The target is an FCP1 homology domain-containing protein from Bacillota, and the sequence used here may be just one domain of it. The binder is a helical minibinder of 64 residues.

Target sequence: MHFYELMKKLTEDKKTIIYVDMDGVIASYDFGKPLDFKNKRPLTTNIKILSKLCNLKNVELHILSVCRFNNEVNEKNEWLNKYAPFFEKDKRTIIPKESYPHYSSKELKLNYLKSLKNDEQIIFIDDDNEVLRTVRNGLKDIILYQDSELID

Starting binder: QSEEEKKLEEILKKIFRAMIELHKAAHEAGDKKSMKTVIAMYREFYEKFPEVAEEVYEEVEREQ

Modelled complex:
């Protein structure tokens, strides 16, 4: 079953927020240039699949991403404006580790998802197995997908 | 990779780990001047030694 059809089925009767990671999901890892997000190649197939989810009436698309430095928040927002503008500006959560040096990226993502206080169905898409495992162990009612499941 | 290059790399890893710890300590102290200095050092290390910085960053991430 294609990912779009799966999401259509899961969300037909439930208001749903889908949180999407950036690195490795919609933006390529360009090995050797860790701090040059503005030049990251878009993963156009994944972006196209995710853009179709905007057509589902019960779905709200959000970004949940962690970056290293505060200035990267602006770079990621500008990148989204260029390559994936269907992620609306007020639905982008980009957490700079610079401001939270005691927390790992997986802890920052888990803590954000745990802080959500609505009755909506939550779906989270990430490429990092440690993040997904951490979220699964820390939240029981969240639906998790790895980036590889977007294309089947 | 020569033995000299491996030794240099190990020293660079120790330096970067110390910068990570200094960042945490400056944050705990609420010392905004120290935070600015440490973040600038941390960023420059990433720019000068990106492969070492990434390796250490991932190691620290896994330890937490």
């Amino acid at each position: 079953m294609h990912f779009y059809e799966l999401m259509k089925k899961l969300t037909e009767d439930k208001k749903t927020i889908i949180y999407v990671d950036m690195d490795g999901v919609i933006a390529s890892y360009d090995f050797g240039k860790p701090l040059d997000f503005k030049n990251k190649r878009p993963l156009t197939t994944n972006i196209k699949i995710l853009s179709k989810l905007c057509n589902l009436k019960n779905v709200e698309l959000h970004i949940l991403s962690v970056c290293r430095f505060n200035n990267e928040v602006n770079e990621k927002n500008e990148w989204l404006n260029k390559y994936a503008p269907f992620f609306e500006k007020d639905k982008r959560t980009i957490i700079p580790k610079e401001s939270y040096p005691h927390y790992s990226s997986k802890e920052l993502k888990l803590n954000y998802l745990k802080s959500l206080k609505n009755d909506e169905q939550i779906i989270f898409i990430d490429d990092d197995n440690e993040v997904l495992r951490t979220v699964r162990n820390g939240l029981k009612d969240i639906i998790l997908y790895q980036d590889s499941e977007l294309i089947d | 990779q020569s033995e000299e290059e491996k030794k240099l790399e190990e020293i660079l890893k120790k330096i970067f780990r110390a910068m990570i710890e200094l960042h945490k300590a400056a944050h705990e102290a609420g010392d905004k001047k120290s935070m600015k200095t440490v973040i600038a050092m941390y960023r420059e290390f990433y720019e000068k030694f990106p492969e070492v910085a990434e390796e250490v960053y991932e190691e620290v991430e896994r330890e937490q």

The site is built largely from the target's loops. Binder helix 1 lies against target residues E98 to H102, helix 2 covers F69 and its neighbors, and helix 3 runs from P34 past R68 and K97 to S104 and S105. All structures and binding changes here are computed predictions, with nothing measured. Each variant is made from the reference, the best design so far, and compared with it.

Rank the variant carrying K24Q, E47R and R62Q against the starting design: which is predicted to bind more strongly? The starting design, by a wide margin, so it remains the reference. On helix 1, K24 rests against the target's P101 and H102, while E47 and R62 only graze the target's L35 and K106. The variant cannot be placed reliably on the target, and the loss cannot be assigned to any one substitution.

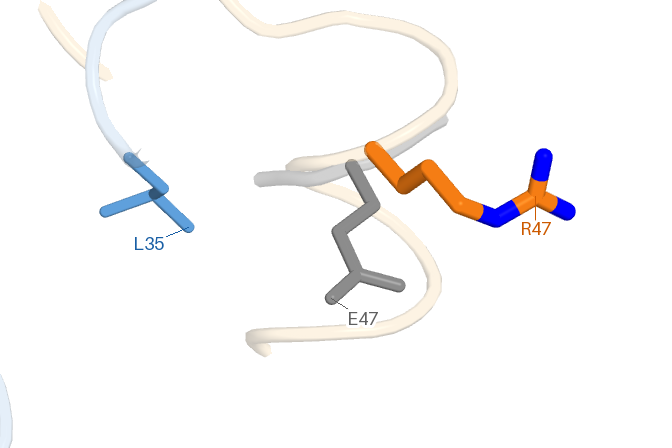
E47R beside the target's L35, overlaid on the earlier design's pose, with the old side chain gray, the new one orange and the target blue. The close-ups each come from a single predicted structure, whose polar contacts are dashed; the description keeps to bonds found in a majority of the models.

Do E51I, E54D and Q64M together affect binding? They seem to: predicted binding improves, and this variant becomes the reference. On helix 3, I51 brushes the target's F31 and G32. The shorter D54 keeps the salt bridge to the target's R68 and shifts from P34 toward F31 and G32, hydrogen bonding to the G32 backbone. At the binder's tip, M64 gives up glutamine's hydrogen bonds and lies against the target's Y103 and S104. Binder E58 also gains a hydrogen bond to the target's Y29. Closer contact with aromatic residues may help, but the three substitutions share the credit.

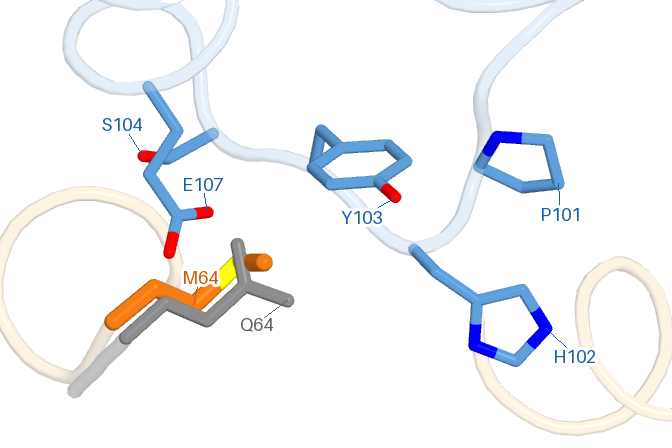
Q64M with the target's P101, H102, Y103, S104 and E107.

Describe the change in predicted affinity resulting from I20Y. It falls sharply, and the reference stands. Neither residue at this helix 1 position makes lasting contact with the target, yet binder H23 loses its hydrogen bond to the target's E98 backbone, K24 leaves P101, and Y46 loses its hydrogen bond to R68. In this setting, the larger ring may disturb how the binder's helices sit together.

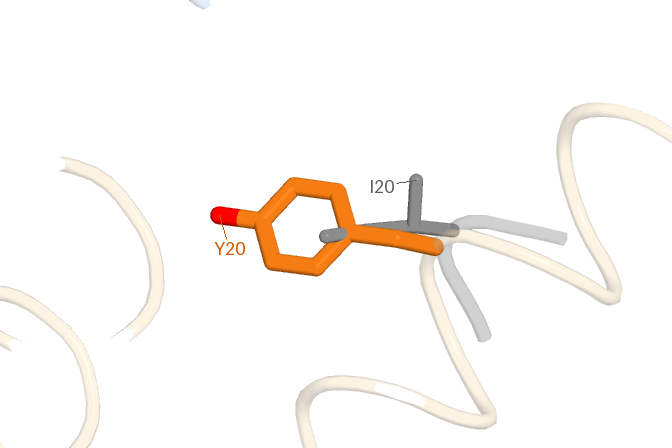
I20Y, with no target residue near enough to be drawn.

If you tried Y42M with R43K, what outcome would you anticipate? The prediction is an improvement, and both are carried forward. These helix 2 positions press on the target's F69 before and after, and lysine preserves arginine's hydrogen bond to the target's N71. Binder D54 stops leaning on the target's G32. Slimmer side chains might settle better around the F69 ring, though the contacts do not explain the gain.

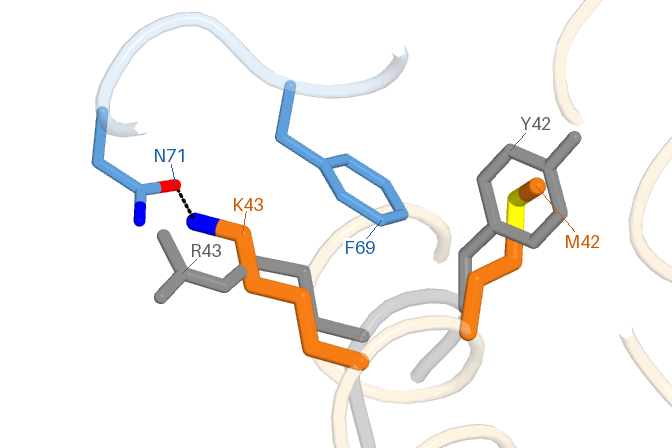
Y42M and R43K with the target's F69 and N71.

Is predicted binding lower or higher after H23L? Neither; it is essentially the same, so histidine stays. Leucine keeps this helix 1 position against the target's P101 but loses contact with E98, including the backbone hydrogen bond. Binder E58 also loses its bond to the target's Y29. Both hydrogen bonds therefore look dispensable here.

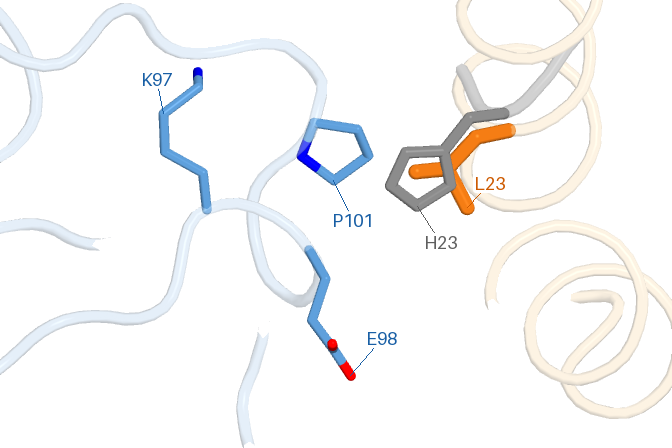
H23L with the target's K97, E98 and P101.

Which should bind more strongly, the reference or a variant with K24I, E28Q and E58W? The reference is predicted to be far stronger and is kept. In it, K24 lies against the target's P101 and H102, with its backbone hydrogen bonded to H102. E28 just reaches the same histidine, and E58 bonds to the target's Y29. No dependable binding geometry emerges for the variant. This is another setback involving K24, though again in company.

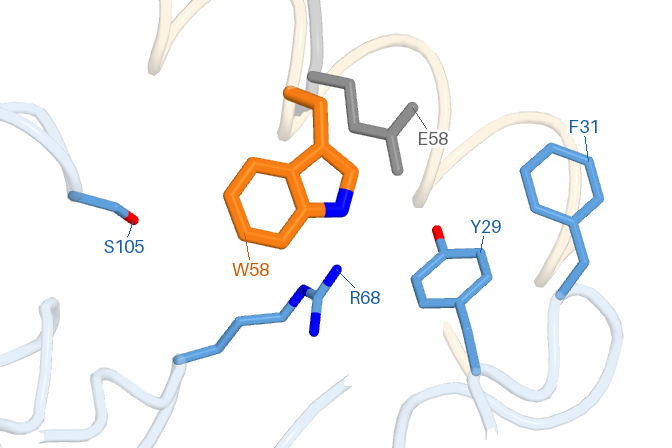
E58W overlaid on the earlier design's pose, with the target's Y29, F31, R68 and S105.

Tell me whether K43R with E58G affects binding. It seems to: predicted binding weakens, and neither is kept. The restored arginine meets the target's F69 and N71 just as lysine does. Glycine has no side chain to reach the target's Y29, and it tends to loosen a helix. That could cost helix 3 some stability, but the return to arginine may also contribute.

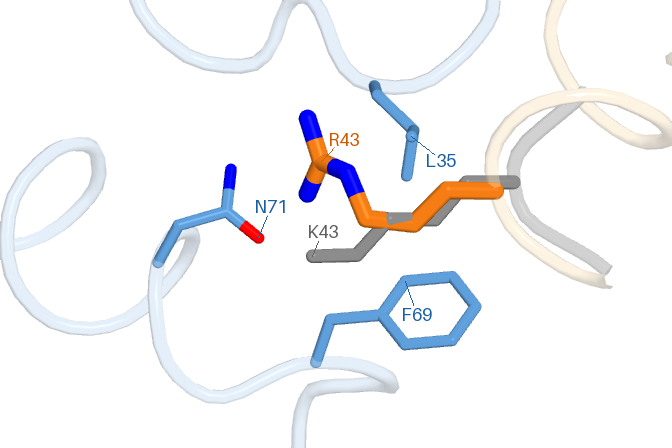
K43R with the target's L35, F69 and N71.

What happens to predicted affinity with E58R? It rises, making this the new reference. The helix 3 position exchanges a hydrogen bond to the target's Y29 for contact with F31. Arginine's long chain and flat, positive end generally suit aromatic rings, which may explain the gain. In later structures it rests on the target's Y29 instead, so the aromatic patch may matter more than either ring.

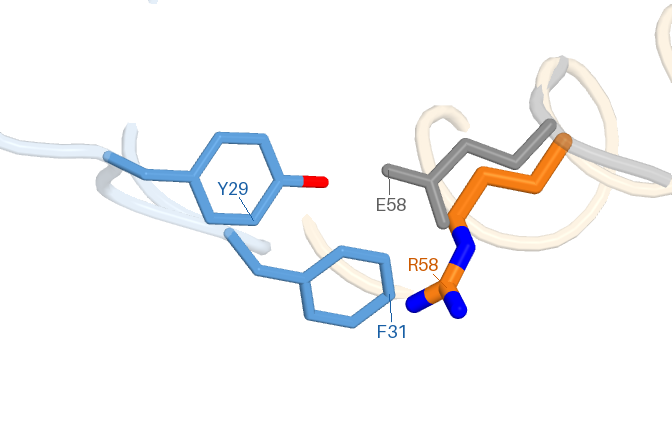
E58R with the target's Y29 and F31.

What would you anticipate for binding if you tried H27E? A steep predicted decline, so the reference is unchanged. On helix 1, H27 lies against the target's P101, and with glutamate there the binder finds no convincing placement. A flat ring is a good partner for proline, and a flexible, charged side chain is probably a poor replacement.

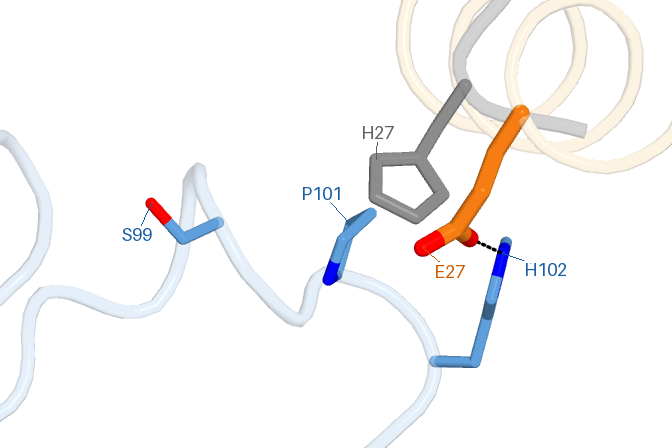
H27E with the target's S99, P101 and H102.

Does E61D leave predicted binding lower or higher? Higher, and the variant takes over as the reference. Near the end of helix 3, both acids form a salt bridge with the target's K97, touch S104, and hydrogen bond to the backbone and side chain of S105. Elsewhere, binder P50 loses contact with the target's G32. The contacts offer no clear explanation, but aspartate may hold the same network with less flexibility to give up.

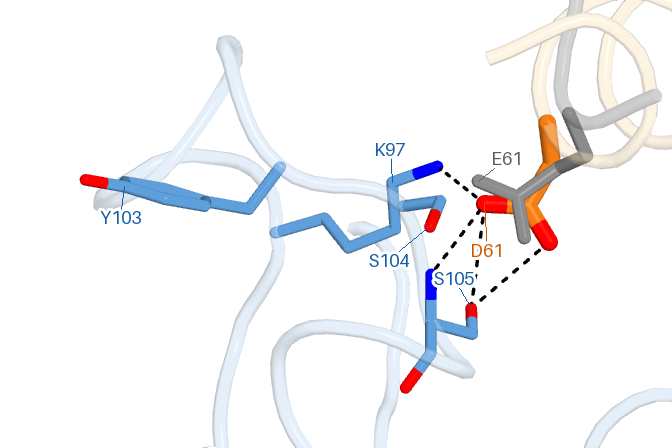
E61D with the target's K97, Y103, S104 and S105.

Rank E28D against the reference: which binds more strongly in the prediction? Neither; they look equivalent, and E28 stays. Aspartate keeps this helix 1 position against the target's H102 and adds a hydrogen bond to it. That bond may bring little because water can satisfy the same groups.

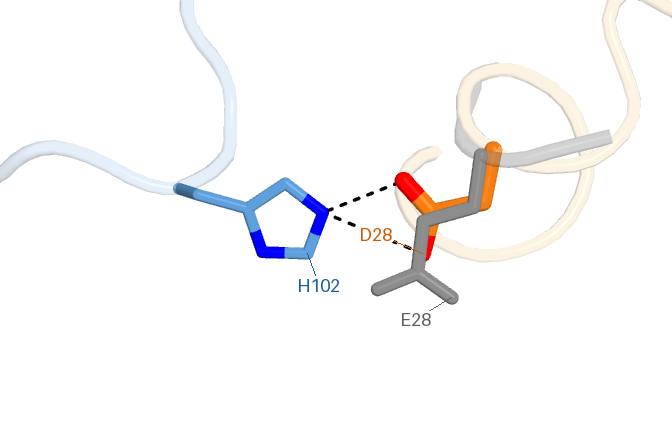
E28D with the target's H102.

Does E28S affect predicted binding? It doesn't appear to, and the reference is retained. Serine hydrogen bonds to the target's H102 without glutamate's packing, while binder H27 now leans on that histidine. Position 28 seems to need neither a negative charge nor a long side chain.

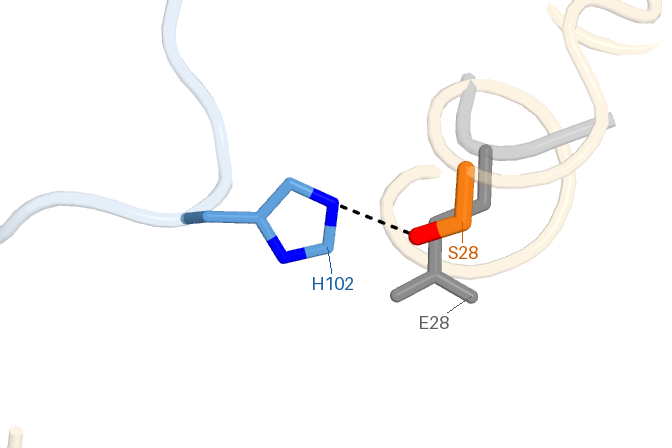
E28S with the target's H102.

Describe how predicted affinity responds to D54F with D61S. It drops a long way, and both aspartates stay. In the reference, D54 touches the target's P34 and pairs with R68, while D61 pairs with K97 and bonds to S105. The variant has no trustworthy bound structure. Removing both salt bridges from helix 3 is a likely cause, although phenylalanine's bulk could also interfere.

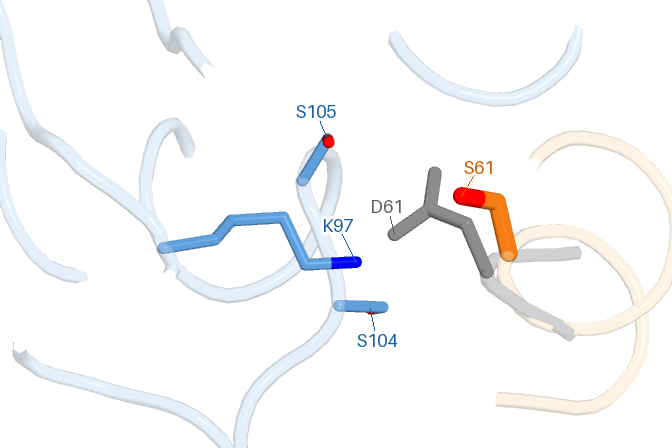
D61S overlaid on the earlier design's pose, with the target's K97, S104 and S105.

Suppose you tried E28Q, Y46H and Y57Q: what would you expect? The prediction is a large decline, so none is adopted. In the reference, Y46 on helix 2 nestles among the target's P34, L35 and F69, Y57 on helix 3 lies along R68 and K97, and E28 touches H102. The variant's position on the target is uncertain. Since position 28 tolerates other polar residues, replacing the tyrosines with smaller, more polar side chains is the likelier cause.

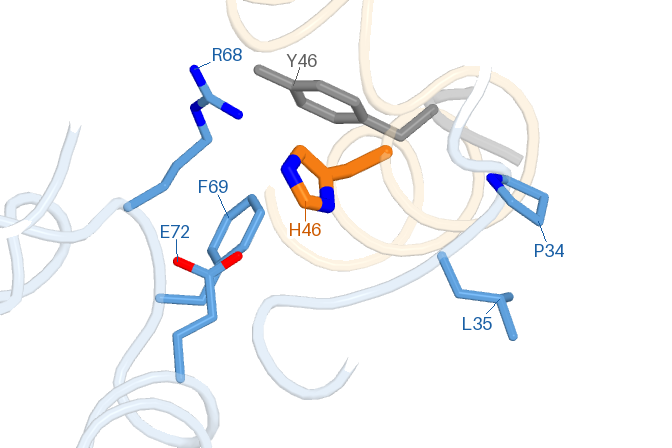
Y46H overlaid on the earlier design's pose, with the target's P34, L35, R68, F69 and E72.

Is predicted binding lower or higher after I20Y, V38A and Y57F? Neither; it is about the same, and the reference holds. F57 still lies along the target's R68 and K97, suggesting that the hydroxyl is optional. Y20 now hydrogen bonds to the target's K97, and binder R62 gains a salt bridge with the target's D128. Position 38, on helix 2, stays clear of the target. Alanine there might make room for the tyrosine that is so costly alone, but other substitutions also separate the two I20Y variants.

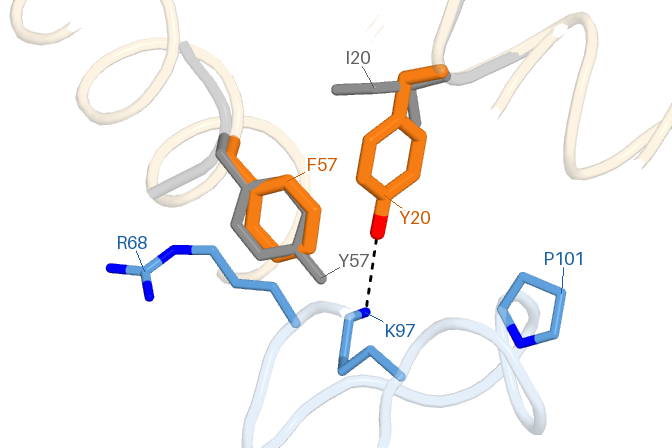
Y57F and I20Y with the target's R68, K97 and P101.

Set K43R, D54P and R58M against the reference: which design is expected to bind more strongly? The reference, by far, and it stays. R43 keeps its contacts and adds a salt bridge to the target's E98, and M58 rests on the target's Y29 as arginine does. P54 still touches the target's P34 but loses the salt bridge to R68, and proline can distort a helix. That makes D54P the leading suspect, though it is not tested alone.

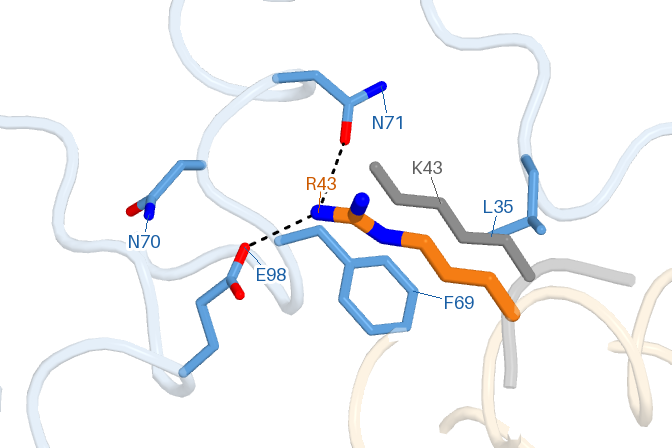
K43R with the target's L35, F69, N70, N71 and E98.

Tell me whether R62I affects binding. It seems to: predicted binding weakens greatly, so arginine stays. Both side chains, late in helix 3, only skim the target's K106, so direct contacts do not account for the result. Arginine may support the helix or complement nearby target acids such as D128 and E130. Its loss might also contribute to the setback in the variant containing R62Q.

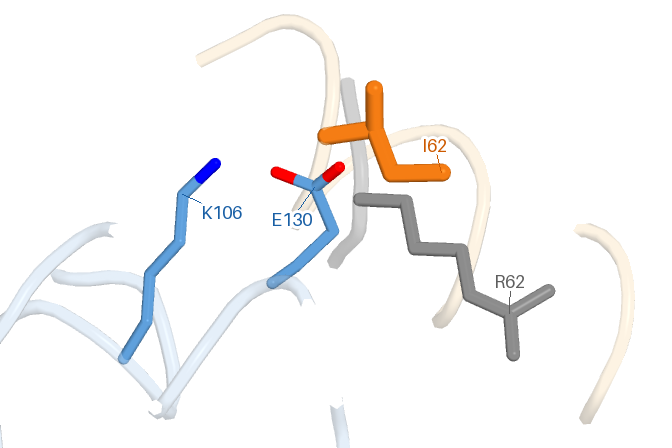
R62I with the target's K106 and E130.

How does predicted affinity change with H27Q? It falls steeply, and the reference is kept. Glutamine preserves both the hydrogen bond to the target's S99 backbone and the contact with P101, so no missing contact explains the drop. Taken with H27E, this suggests that histidine's ring matters and that glutamate's charge is not the whole problem.

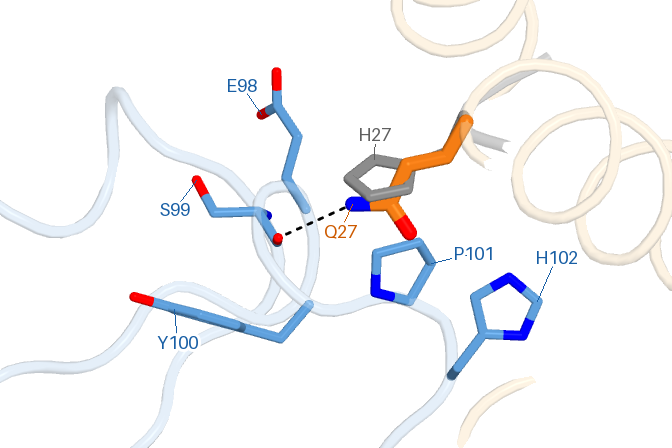
H27Q with the target's E98, S99, Y100, P101 and H102.

The best design carries Y42M, R43K, E51I, E54D, E58R, E61D and Q64M. It is predicted to bind far better than the starting design, with a confidently modelled interface.

Final binder: QSEEEKKLEEILKKIFRAMIELHKAAHEAGDKKSMKTVIAMMKEFYEKFPIVADEVYREVDREM

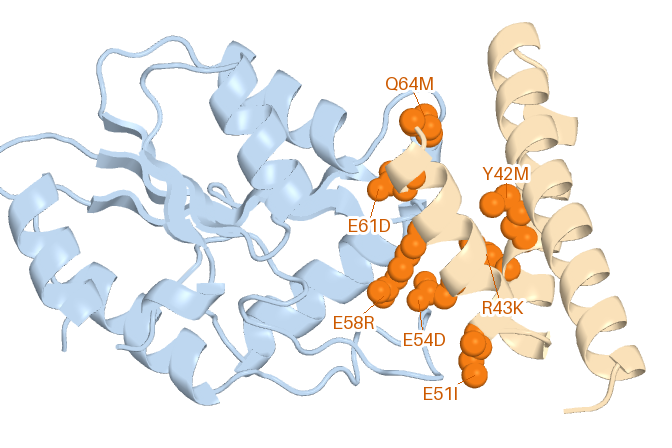
The final complex, with the target pale blue, the binder pale orange and the side chains that differ from the start as orange spheres.

Against this target, the predictions favor two short acids on binder helix 3: D54 for the target's R68, and D61 for K97 and S105. Between them they favor an aromatic ring at 57, along the target's R68 and K97, and arginine at 58, beside Y29 and F31. On helix 2, binder I39, M42, K43 and Y46 surround the target's F69, supplying mostly nonpolar surface and a hydrogen bond from K43 to N71. On helix 1, the preference is for histidine at 27, against the target's P101, and probably lysine at 24. M42, K43, I51, D54 and M64 enter only in combinations, so their individual worth is uncertain.

The predictions leave room for leucine at binder position 23 and for aspartate or serine at 28. They argue against glutamate or glutamine at 27, isoleucine at 62, and tyrosine at 20 as a lone substitution. Less directly, they discourage removing the acids at 54 and 61, shrinking the rings at 46 and 57, or putting proline or glycine in the middle of helix 3. An added hydrogen bond is no promise of better predicted binding, and a residue that hardly meets the target can still be costly to replace.